Substitutions in a nanobody modelled against a winged helix-turn-helix domain-containing protein

The target is a winged helix-turn-helix domain-containing protein with the sequence: MKKTHKNRLVDYLSKHGSITSLEAIRDLGNTRLSATIHTLRHHDKYIIYSDMVEVENRFGGTTKVARYFADKNPISGELRKTIF

The starting nanobody, numbered sequentially like the target, is: QVQLVESGGGLVQAGGSLRLSCAASGATSSLYIMTWFRQAPGKEREFVAAVLVPGGVTTYLPSVKGRFTISRDNAKNTVYLQMSSLKPEDTAVYYCGGVAGRDGDPGNDDEYWGQGTQVTVSS

The two are predicted to dock like this:
């Protein structure tokens, strides 16, 4: 079973729909999420958008982090691509 | 650009404690996540703990949660891994990692690694 950071991220997005950098590190061992997203967008043409979301920090407030959202078939989990 | 140097490893009995340190120098203001990974001989490198520099959010490998604590000293640009209740399966070379760039800015991440510090836990 050979998995690359790219393949692990595709599998994760197929199942979960979105990801943050801390989730990529914890669950995928990937310390370069932004670079992996760049590859998915530009080489593989997956439709992935991002937004800043708030997460609870250890001091009772919130911190903003980027979350990347994949466009996918909600039943099959198959990620959608641009035509071109 | 950024240099990371680990220290604090050594030989310890099972049930014991160690504190690892990772000193960051250079262009450290660009670091937004600091990590600890480990690698035992013949195995893949394994995530241990991470801290998000803004806000101090942490995450851990499940098998170390409750036993290990990652923390950061802002004034010294130093990240720590406090390890307690150590087990022989924690034996590994521990690597400090840093992620530089801007969260949400695809294609701009740089990663940095230290040279590692050996932790050996005897039974």
């Amino acid at each position: 079973m050979k998995k690359t950071h790219k393949n692990r991220l595709v599998d994760y997005l197929s199942k979960h729909g979105s990801i943050t950098s801390l989730e990529a590190i914890r669950d995928l061992g990937n310390t370069r999420l932004s670079a992996t997203i760049h590859t998915l967008r530009h080489h593989d043409k997956y439709i992935i958008y991002s937004d800043m979301v708030e997460v609870e920090n250890r001091f009772g407030g919130t911190t903003k982090v980027a979350r990347y959202f994949a466009d996918k078939n909600p039943i099959s989990g198959e990620l959608r691509k641009t035509i071109f | 650009q950024v240099q990371l140097v680990e220290s604090g490893g050594g030989l310890v009995q099972a049930g014991g404690s160690l504190r690892l340190s990772c000193a960051a120098s250079g262009a450290t203001s660009s670091l937004y996540i600091m990590t600890w990974f480990r690698q035992a001989p013949g195995k893949e490198r394994e995530f241990v703990a991470a801290v998000l520099v803004p806000g101090g959010v942490t995450t851990y490998l499940p098998s170390v949660k409750g036993r290990f604590t990652i923390s950061r000293d802002n004034a010294k640009n130093t990240v720590y891994l406090q390890m307690s209740s150590l087990k022989p399966e924690d034996t590994a070379v521990y690597y400090c990692g840093g992620v530089a760039g801007r969260d949400g800015d695809p294609g701009n991440d740089d990663e940095y690694w230290g040279q590692g510090t050996q932790v050996t836990v005897s039974s």

All structures are computed, and every change in binding reflects how a structure prediction model rates the interface rather than a measurement.

Design 1 is p.Ala50Ile/p.Glu111Arg. Binder Ala50 (CDR2) grazes target Leu22 and Ile25, while Glu111 (CDR3) hydrogen-bonds to target Thr31 and rests against Arg32. Predicted binding is far weaker, and the starting sequence remains the parent. The variant cannot be placed reliably. Repulsion from target Arg32 and crowding at position 50 are both plausible causes.

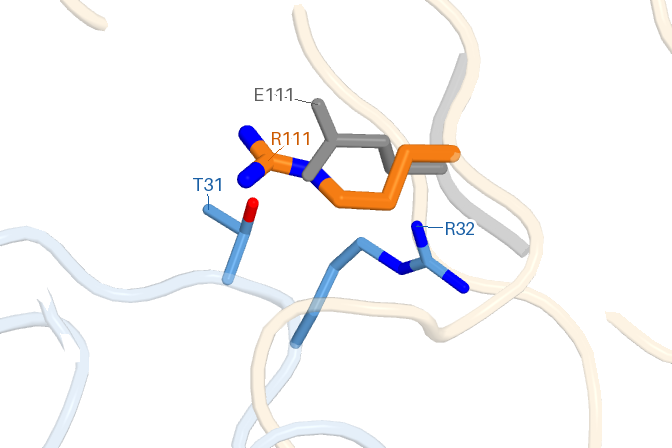
The p.Glu111Arg site near target Thr31 and Arg32, with the variant laid onto the earlier pose (old side chain gray, new orange, target residues blue). Only one of the repeated predictions is pictured each time, with dashes for its possible hydrogen bonds; the text follows the consensus of the predictions, so the two can differ.

Design 2 carries p.Ile33Leu in CDR1, where isoleucine contacts target Ser21, Leu22 and Ile25. It is predicted to bind worse and is discarded. Leucine reaches only Ile25. Since the two residues are isomers, branching probably matters here as well as hydrophobicity.

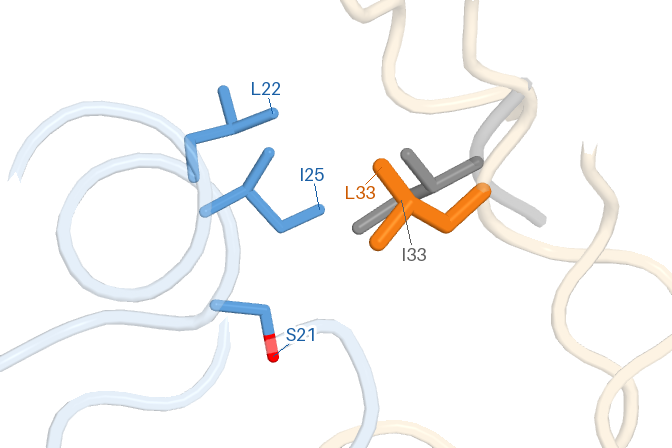
Close-up of p.Ile33Leu with target Ser21, Leu22 and Ile25.

In design 3, p.Pro106Glu replaces a CDR3 proline that only brushes target Ser34, Ile37, His38, Arg41 and Tyr68. The substitution is predicted to be advantageous and enters the parent sequence. Glu106 forms a salt bridge with target Arg41, hydrogen-bonds to His38 and His42, and lies against His38. A carboxylate appears to complement this basic helix face, to which proline offers no polar side chain.

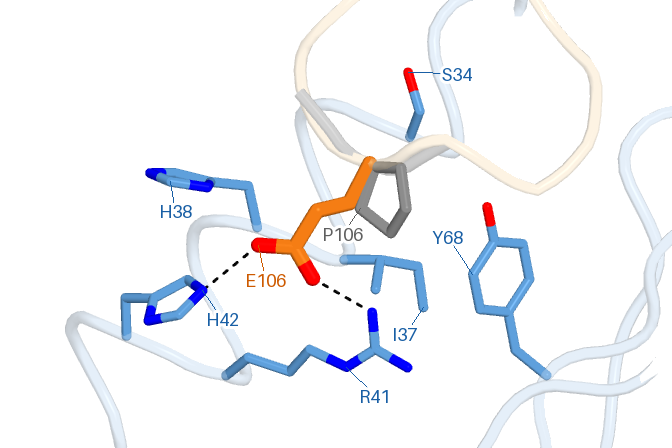
The p.Pro106Glu site with target Ser34, Ile37, His38, Arg41 and His42.

Design 4, p.Glu106Tyr, exchanges the glutamate that engages target His38, Arg41 and His42. It is inferior by the score, so Glu106 stays. Tyrosine leans on Arg41 without the salt bridge or histidine hydrogen bonds, suggesting that bulk cannot stand in for charge here.

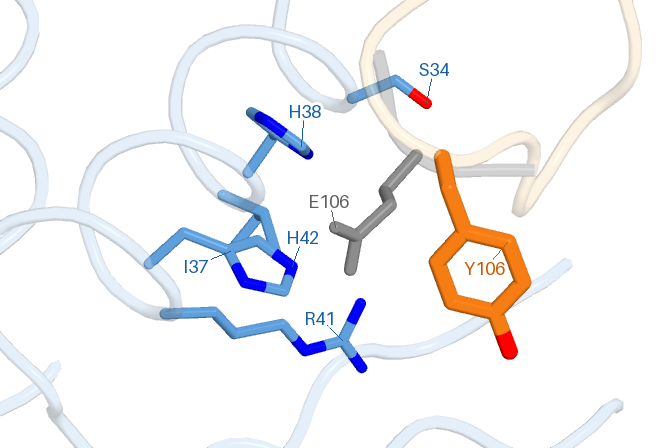
View of p.Glu106Tyr with target His38, Arg41 and His42.

Design 5 combines p.Gly55Arg/p.Gly104Leu. Binder Gly55 (CDR2) skims target Asn57, Arg58, Phe59 and Thr63, and Gly104 (CDR3) skims Ala66 and Tyr68. The result is a large predicted loss, and neither is kept. Both new side chains make only glancing contact, and binder Gly107 and Asp109 lose backbone hydrogen bonds to target Ser34. Either glycine may permit a loop shape that larger residues disturb.

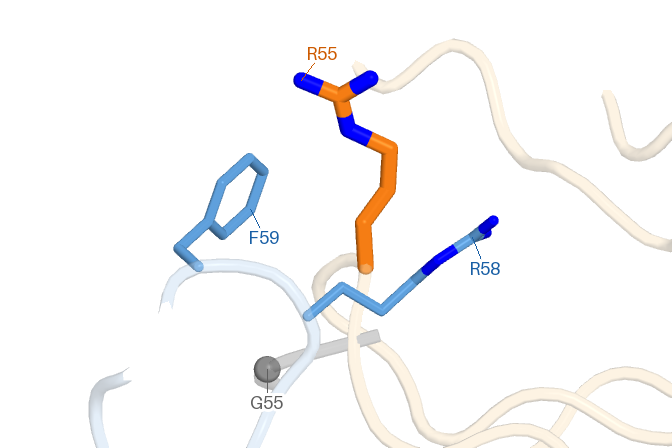
The p.Gly55Arg site near target Arg58 and Phe59, with the old binder laid onto the new pose.

Design 6 is p.Val57Ala/p.Asp103Tyr. Binder Val57 (CDR2) sits against target Leu22 and Asn57, and Asp103 (CDR3) touches Ala66 and hydrogen-bonds to its backbone. The pair is predicted to be severely damaging and is dropped. Ala57 has no stable contact, and Tyr103 merely grazes target Met52 and Ala66. Lost packing and the lost bond to the strand may both contribute.

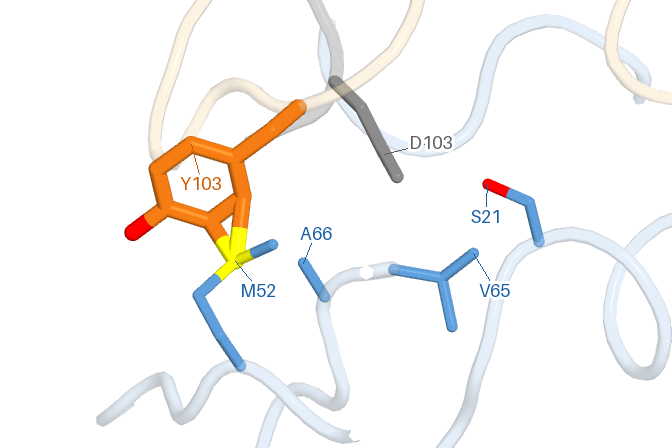
Close-up of p.Asp103Tyr with target Ser21, Met52, Val65 and Ala66.

Design 7, p.Pro54Leu/p.Gly55Ile, alters CDR2 residues that lightly touch target Thr63, with Gly55 also near Asn57, Arg58 and Phe59. It is predicted to bind much worse, leaving the parent sequence unchanged. Ile55 meets target Thr63, but Leu54 finds no lasting partner, and binder Ile33 loses target Ser21 and Leu22. The proline-glycine pair may set the turn of this loop.

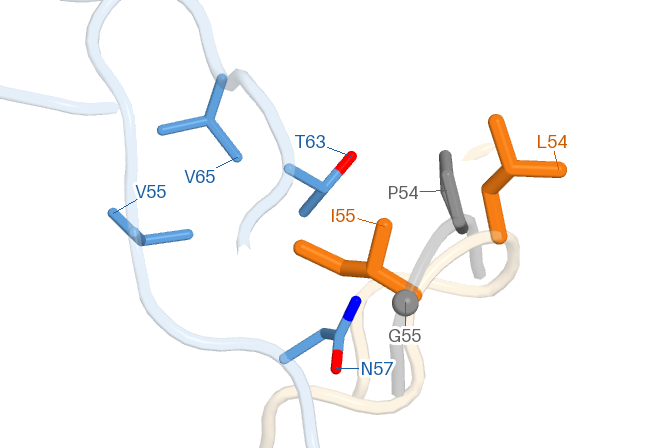
The p.Pro54Leu/p.Gly55Ile sites with target Val55, Asn57, Thr63 and Val65.

Design 8 introduces p.Thr59Val at a CDR2 threonine resting on target Leu22 and Arg26. The change is predicted to be tolerated, without benefit, and is not adopted. The similarly shaped valine keeps the same contacts, so the hydroxyl seems dispensable.

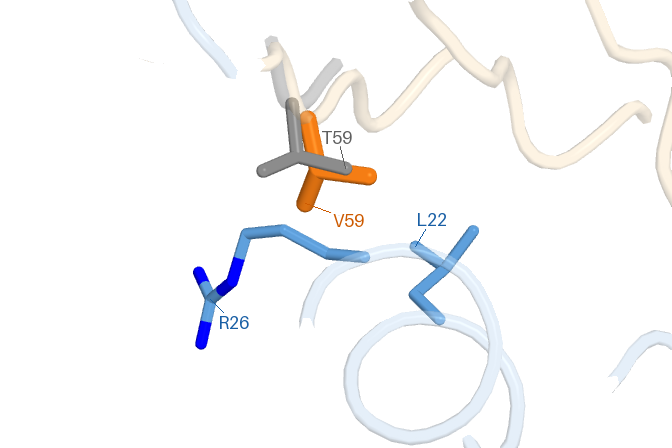
View of p.Thr59Val with target Leu22 and Arg26.

In design 9, p.Asp105Pro replaces a CDR3 aspartate in marginal contact with target Ser34 and Tyr68. Predicted binding is weaker, and Asp105 is retained. Proline only brushes target Ser50, Met52 and Tyr68, while binder Glu106 loses its His42 hydrogen bond and Gly107 its backbone pairing with target Ser34. The rigid ring probably shifts these neighbours.

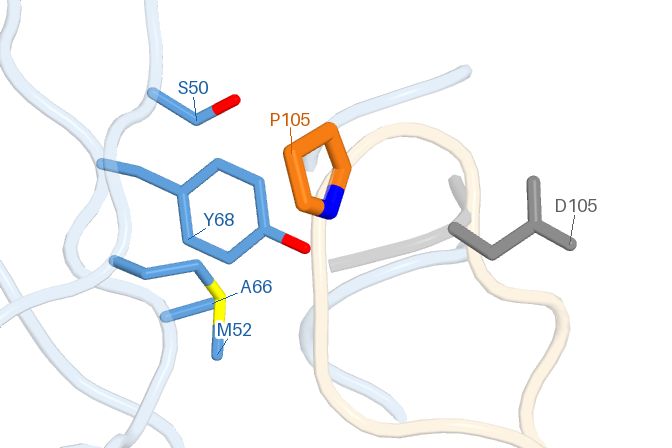
The p.Asp105Pro site with target Ser50, Met52, Ala66 and Tyr68.

Design 10 is p.Gly56Tyr, at a CDR2 glycine that just reaches target Arg58. Predicted binding is essentially unchanged, and the parent sequence stands. Tyr56 lies against target Asn57 and Phe59 and pairs with the Arg58 backbone, while binder Trp113 loses target Thr31. There appears to be room for a ring, but the added contacts bring no net gain.

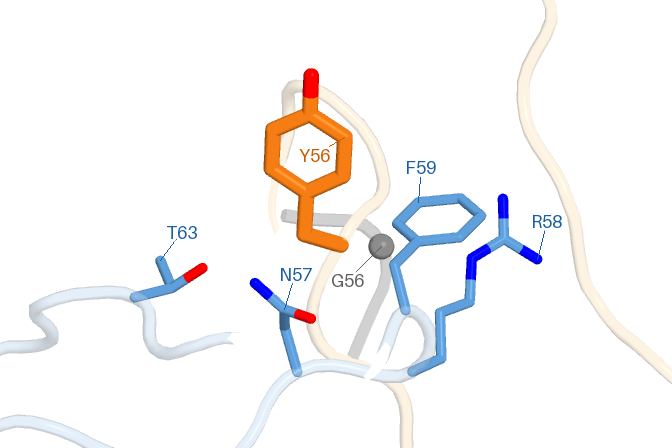
Close-up of p.Gly56Tyr with target Asn57, Arg58, Phe59 and Thr63.

Design 11 carries p.Val99Asn in CDR3, where valine abuts target Thr31. It is markedly inferior by the score and is set aside. Asparagine hydrogen-bonds to the Thr31 backbone, but binder Trp113 loses that threonine, and Gly107 and Asp109 lose backbone bonds to target Ser34. A nonpolar side chain probably seats this part of the loop better.

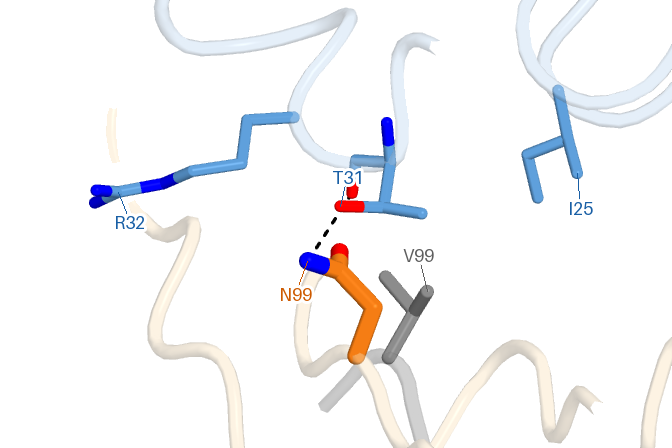
View of p.Val99Asn with target Ile25, Thr31 and Arg32.

Design 12 joins p.Ile33Gly/p.Gly56Trp. Binder Ile33 contacts target Ser21, Leu22 and Ile25, whereas Gly56 grazes Arg58. Predicted binding falls sharply, and both are discarded. Trp56 rests on target Arg58 and Phe59 and pairs with the Arg58 backbone, but Gly33 holds no steady contact. As tyrosine is tolerated at 56, removal of the isoleucine is the likelier cause, though it is not isolated.

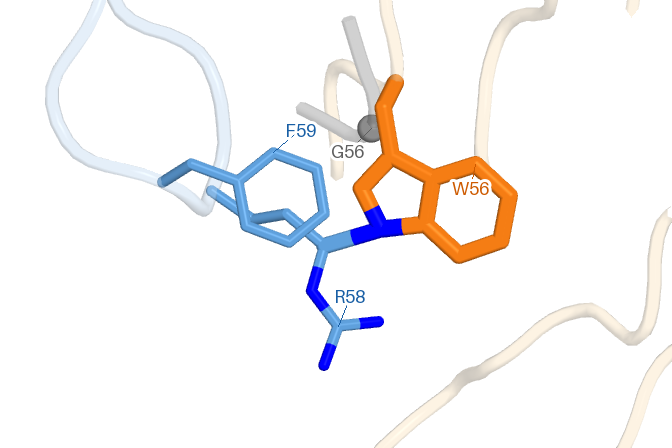
The p.Gly56Trp site with target Arg58 and Phe59.

Design 13 is p.Leu52Gly/p.Gly107Tyr. Binder Leu52 (CDR2) lightly touches target Thr63 and Val65, and Gly107 (CDR3) hydrogen-bonds through its backbone to Ser34. The variant is predicted to bind worse and is not kept. Gly52 only grazes target Leu22, and Tyr107 loses the Ser34 bonds. The ring may hold the loop off the helix, although the missing leucine could also matter.

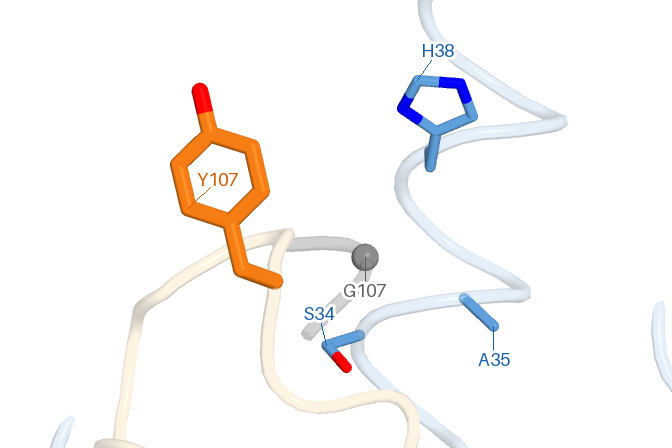
Close-up of p.Gly107Tyr with target Ser34, Ala35 and His38.

Design 14 makes p.Gly56Asp at the glycine bordering target Arg58. It is superior by the score and becomes the parent sequence. Asp56 forms a salt bridge and a backbone hydrogen bond with target Arg58 and nestles against Arg58 and Phe59. Binder Gly107 also gains a backbone bond to target Ala35. Tyrosine makes the same Arg58 backbone bond without benefit, so charge is the likely advantage.

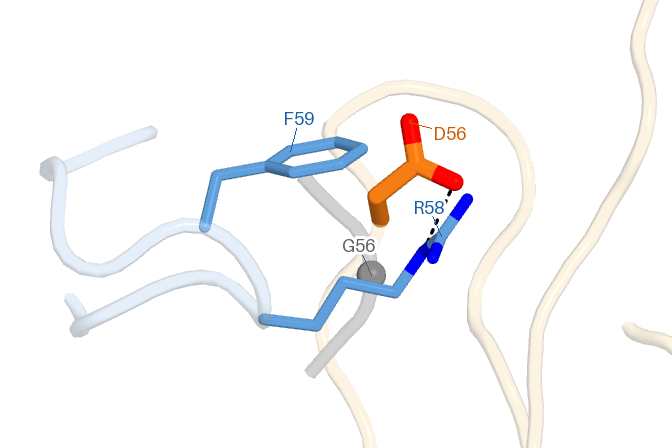
View of p.Gly56Asp with target Arg58 and Phe59.

In design 15, p.Gly107Pro replaces the glycine whose backbone now bonds to target Ser34 and Ala35. A predicted loss follows, and Gly107 stays. Proline touches target Ala35 and His38 but makes none of those bonds, and binder Glu106 loses its bond to target His42. Proline's rigidity and lack of an amide hydrogen probably prevent close backbone pairing.

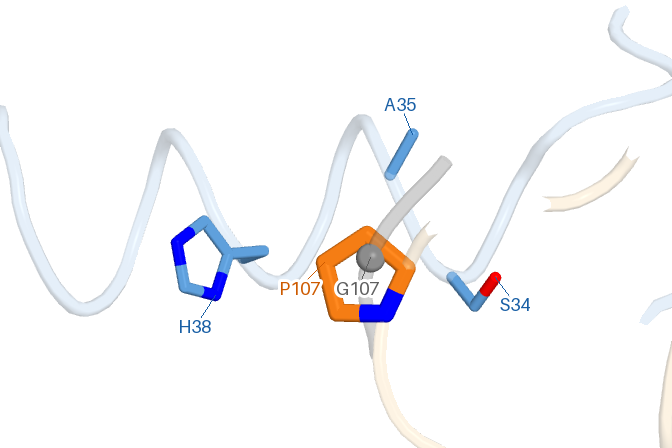
The p.Gly107Pro site with target Ser34, Ala35 and His38.

Design 16 combines p.Val99Ile/p.Asp109Ala in CDR3. In the current parent sequence, Val99 only brushes target Thr31, and Asp109 hydrogen-bonds to Ser34. Predicted binding is stronger, and both substitutions are carried forward. Ile99 sits firmly against target Thr31, while Ala109 makes a backbone hydrogen bond to Arg32. The longer isoleucine may fill a gap, and alanine may avoid the cost of burying a carboxylate, but their contributions cannot be separated.

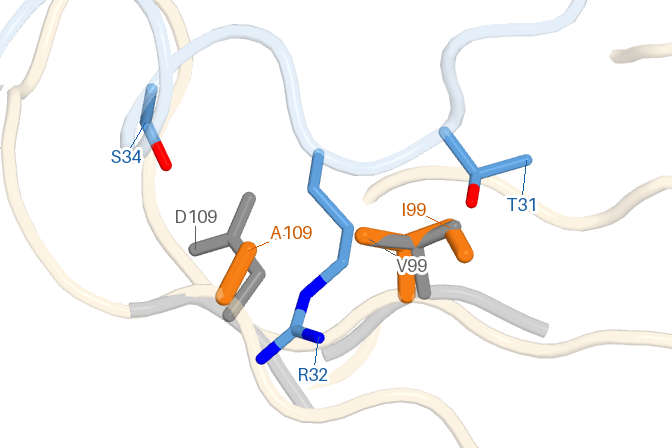
Close-up of p.Val99Ile/p.Asp109Ala with target Thr31, Arg32 and Ser34.

Design 17 is p.Leu52Trp/p.Glu111Thr. Binder Leu52 now lies against target Leu22 and Val65, and Glu111 hydrogen-bonds to Thr31 and forms a salt bridge with Arg32. The pair is predicted to be highly damaging and is dropped. Trp52 additionally reaches target Ser21 and Thr111 keeps the Thr31 bond, but the salt bridges to target Arg32 and, from binder Asp56, to Arg58 disappear. Lost charge pairing and displacement of CDR2 by the large ring could each contribute.

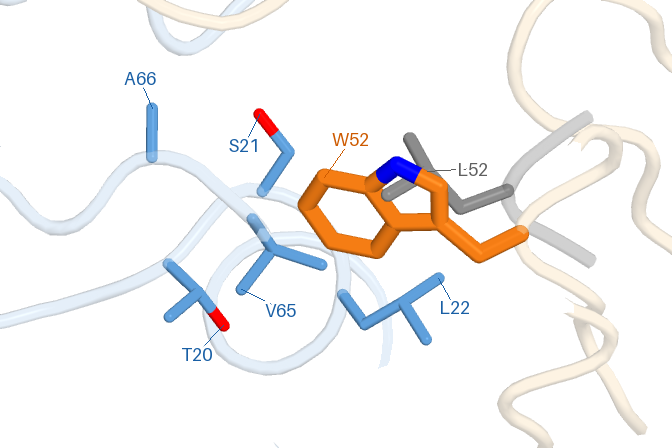
View of p.Leu52Trp with target Ser21, Leu22, Val65 and Ala66.

Design 18 carries p.Ile33Tyr/p.Thr58Tyr. Binder Ile33 rests on target Ile25, and Thr58 (CDR2) on Arg58. It is predicted to bind far worse, so the parent sequence is retained. Tyr33 spans target Ser21, Leu22 and Ile25, and Tyr58 still meets Arg58. However, binder Leu52 loses target Val65, and Asp56 loses Phe59 and the Arg58 backbone bond, suggesting that one or both rings push CDR2 out of position.

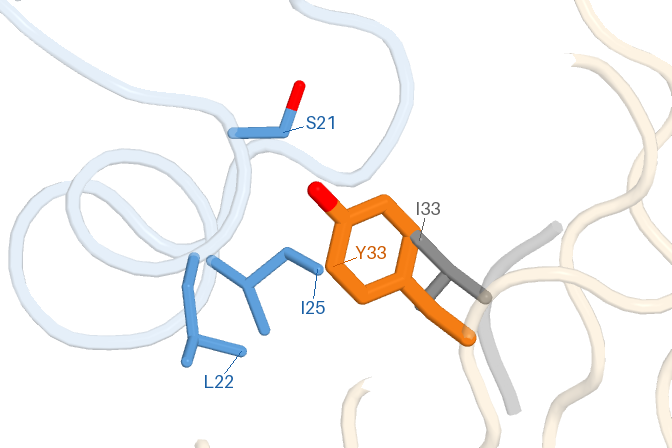
The p.Ile33Tyr site with target Ser21, Leu22 and Ile25.

Design 19, p.Gly107Glu, changes the glycine paired with the backbone of target Ser34 and Ala35. It is inferior by the score and is not adopted. Glu107 keeps a bond to Ser34 but loses the backbone-to-backbone pairing, and binder Asp105 loses its bond to target Tyr68. As with tyrosine and proline, a side chain here seems to obstruct close approach to the helix.

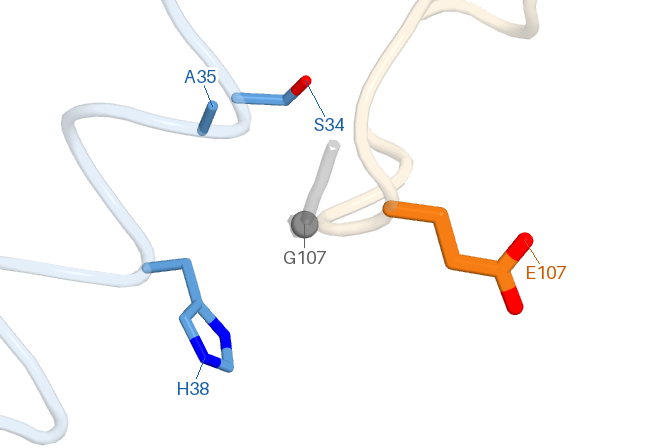
Close-up of p.Gly107Glu with target Ser34, Ala35 and His38.

The best sequence is design 16, which carries p.Gly56Asp/p.Val99Ile/p.Pro106Glu/p.Asp109Ala and is predicted to bind far better than the start, with a confidently modelled interface: QVQLVESGGGLVQAGGSLRLSCAASGATSSLYIMTWFRQAPGKEREFVAAVLVPGDVTTYLPSVKGRFTISRDNAKNTVYLQMSSLKPEDTAVYYCGGIAGRDGDEGNADEYWGQGTQVTVSS

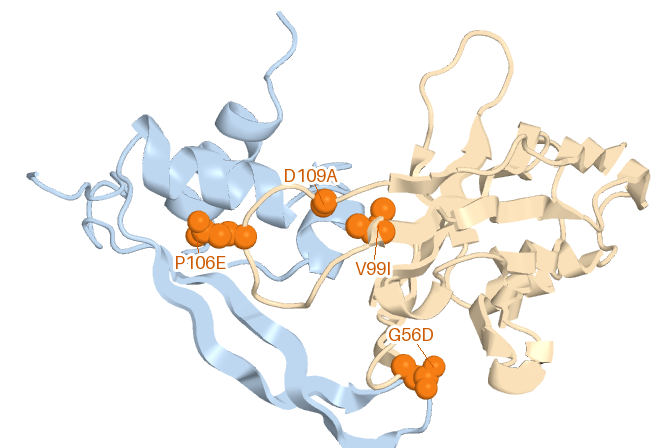
The whole final complex, with the target pale blue, the binder pale orange and side chains that differ from the start as orange spheres.

For this target, the predictions favor acidic side chains opposite its basic patches. Binder Glu106 engages target His38, Arg41 and His42, and Asp56 engages Arg58; each improves predicted binding on its own. Binder Glu111 and framework Glu44 also pair with target Arg32 and Lys2, although neither is tested alone. Acid is not favored everywhere, since glutamate at 107 is a predicted loss and the best design has alanine at 109.

The predictions also favor closely fitted nonpolar contacts. Binder Ile33 and framework Phe37 and Phe47 cover target Ile25, Leu52 and Val57 meet Leu22 and Val65, and Ile99 meets Thr31. Position 59 accepts threonine or valine. In CDR3, Gly107 lets the backbone pair with target Ser34 and Ala35, while Asp103 bonds to the Ala66 backbone.

The predictions argue against a side chain at 107, proline at 105, asparagine at 99 and even leucine at 33. Bulkier residues at 52, 54, 55, 58, 103 and 104 also warrant caution, though that evidence comes only from paired substitutions. Throughout, charge complementarity and preserved loop geometry are favored over simply adding contact surface.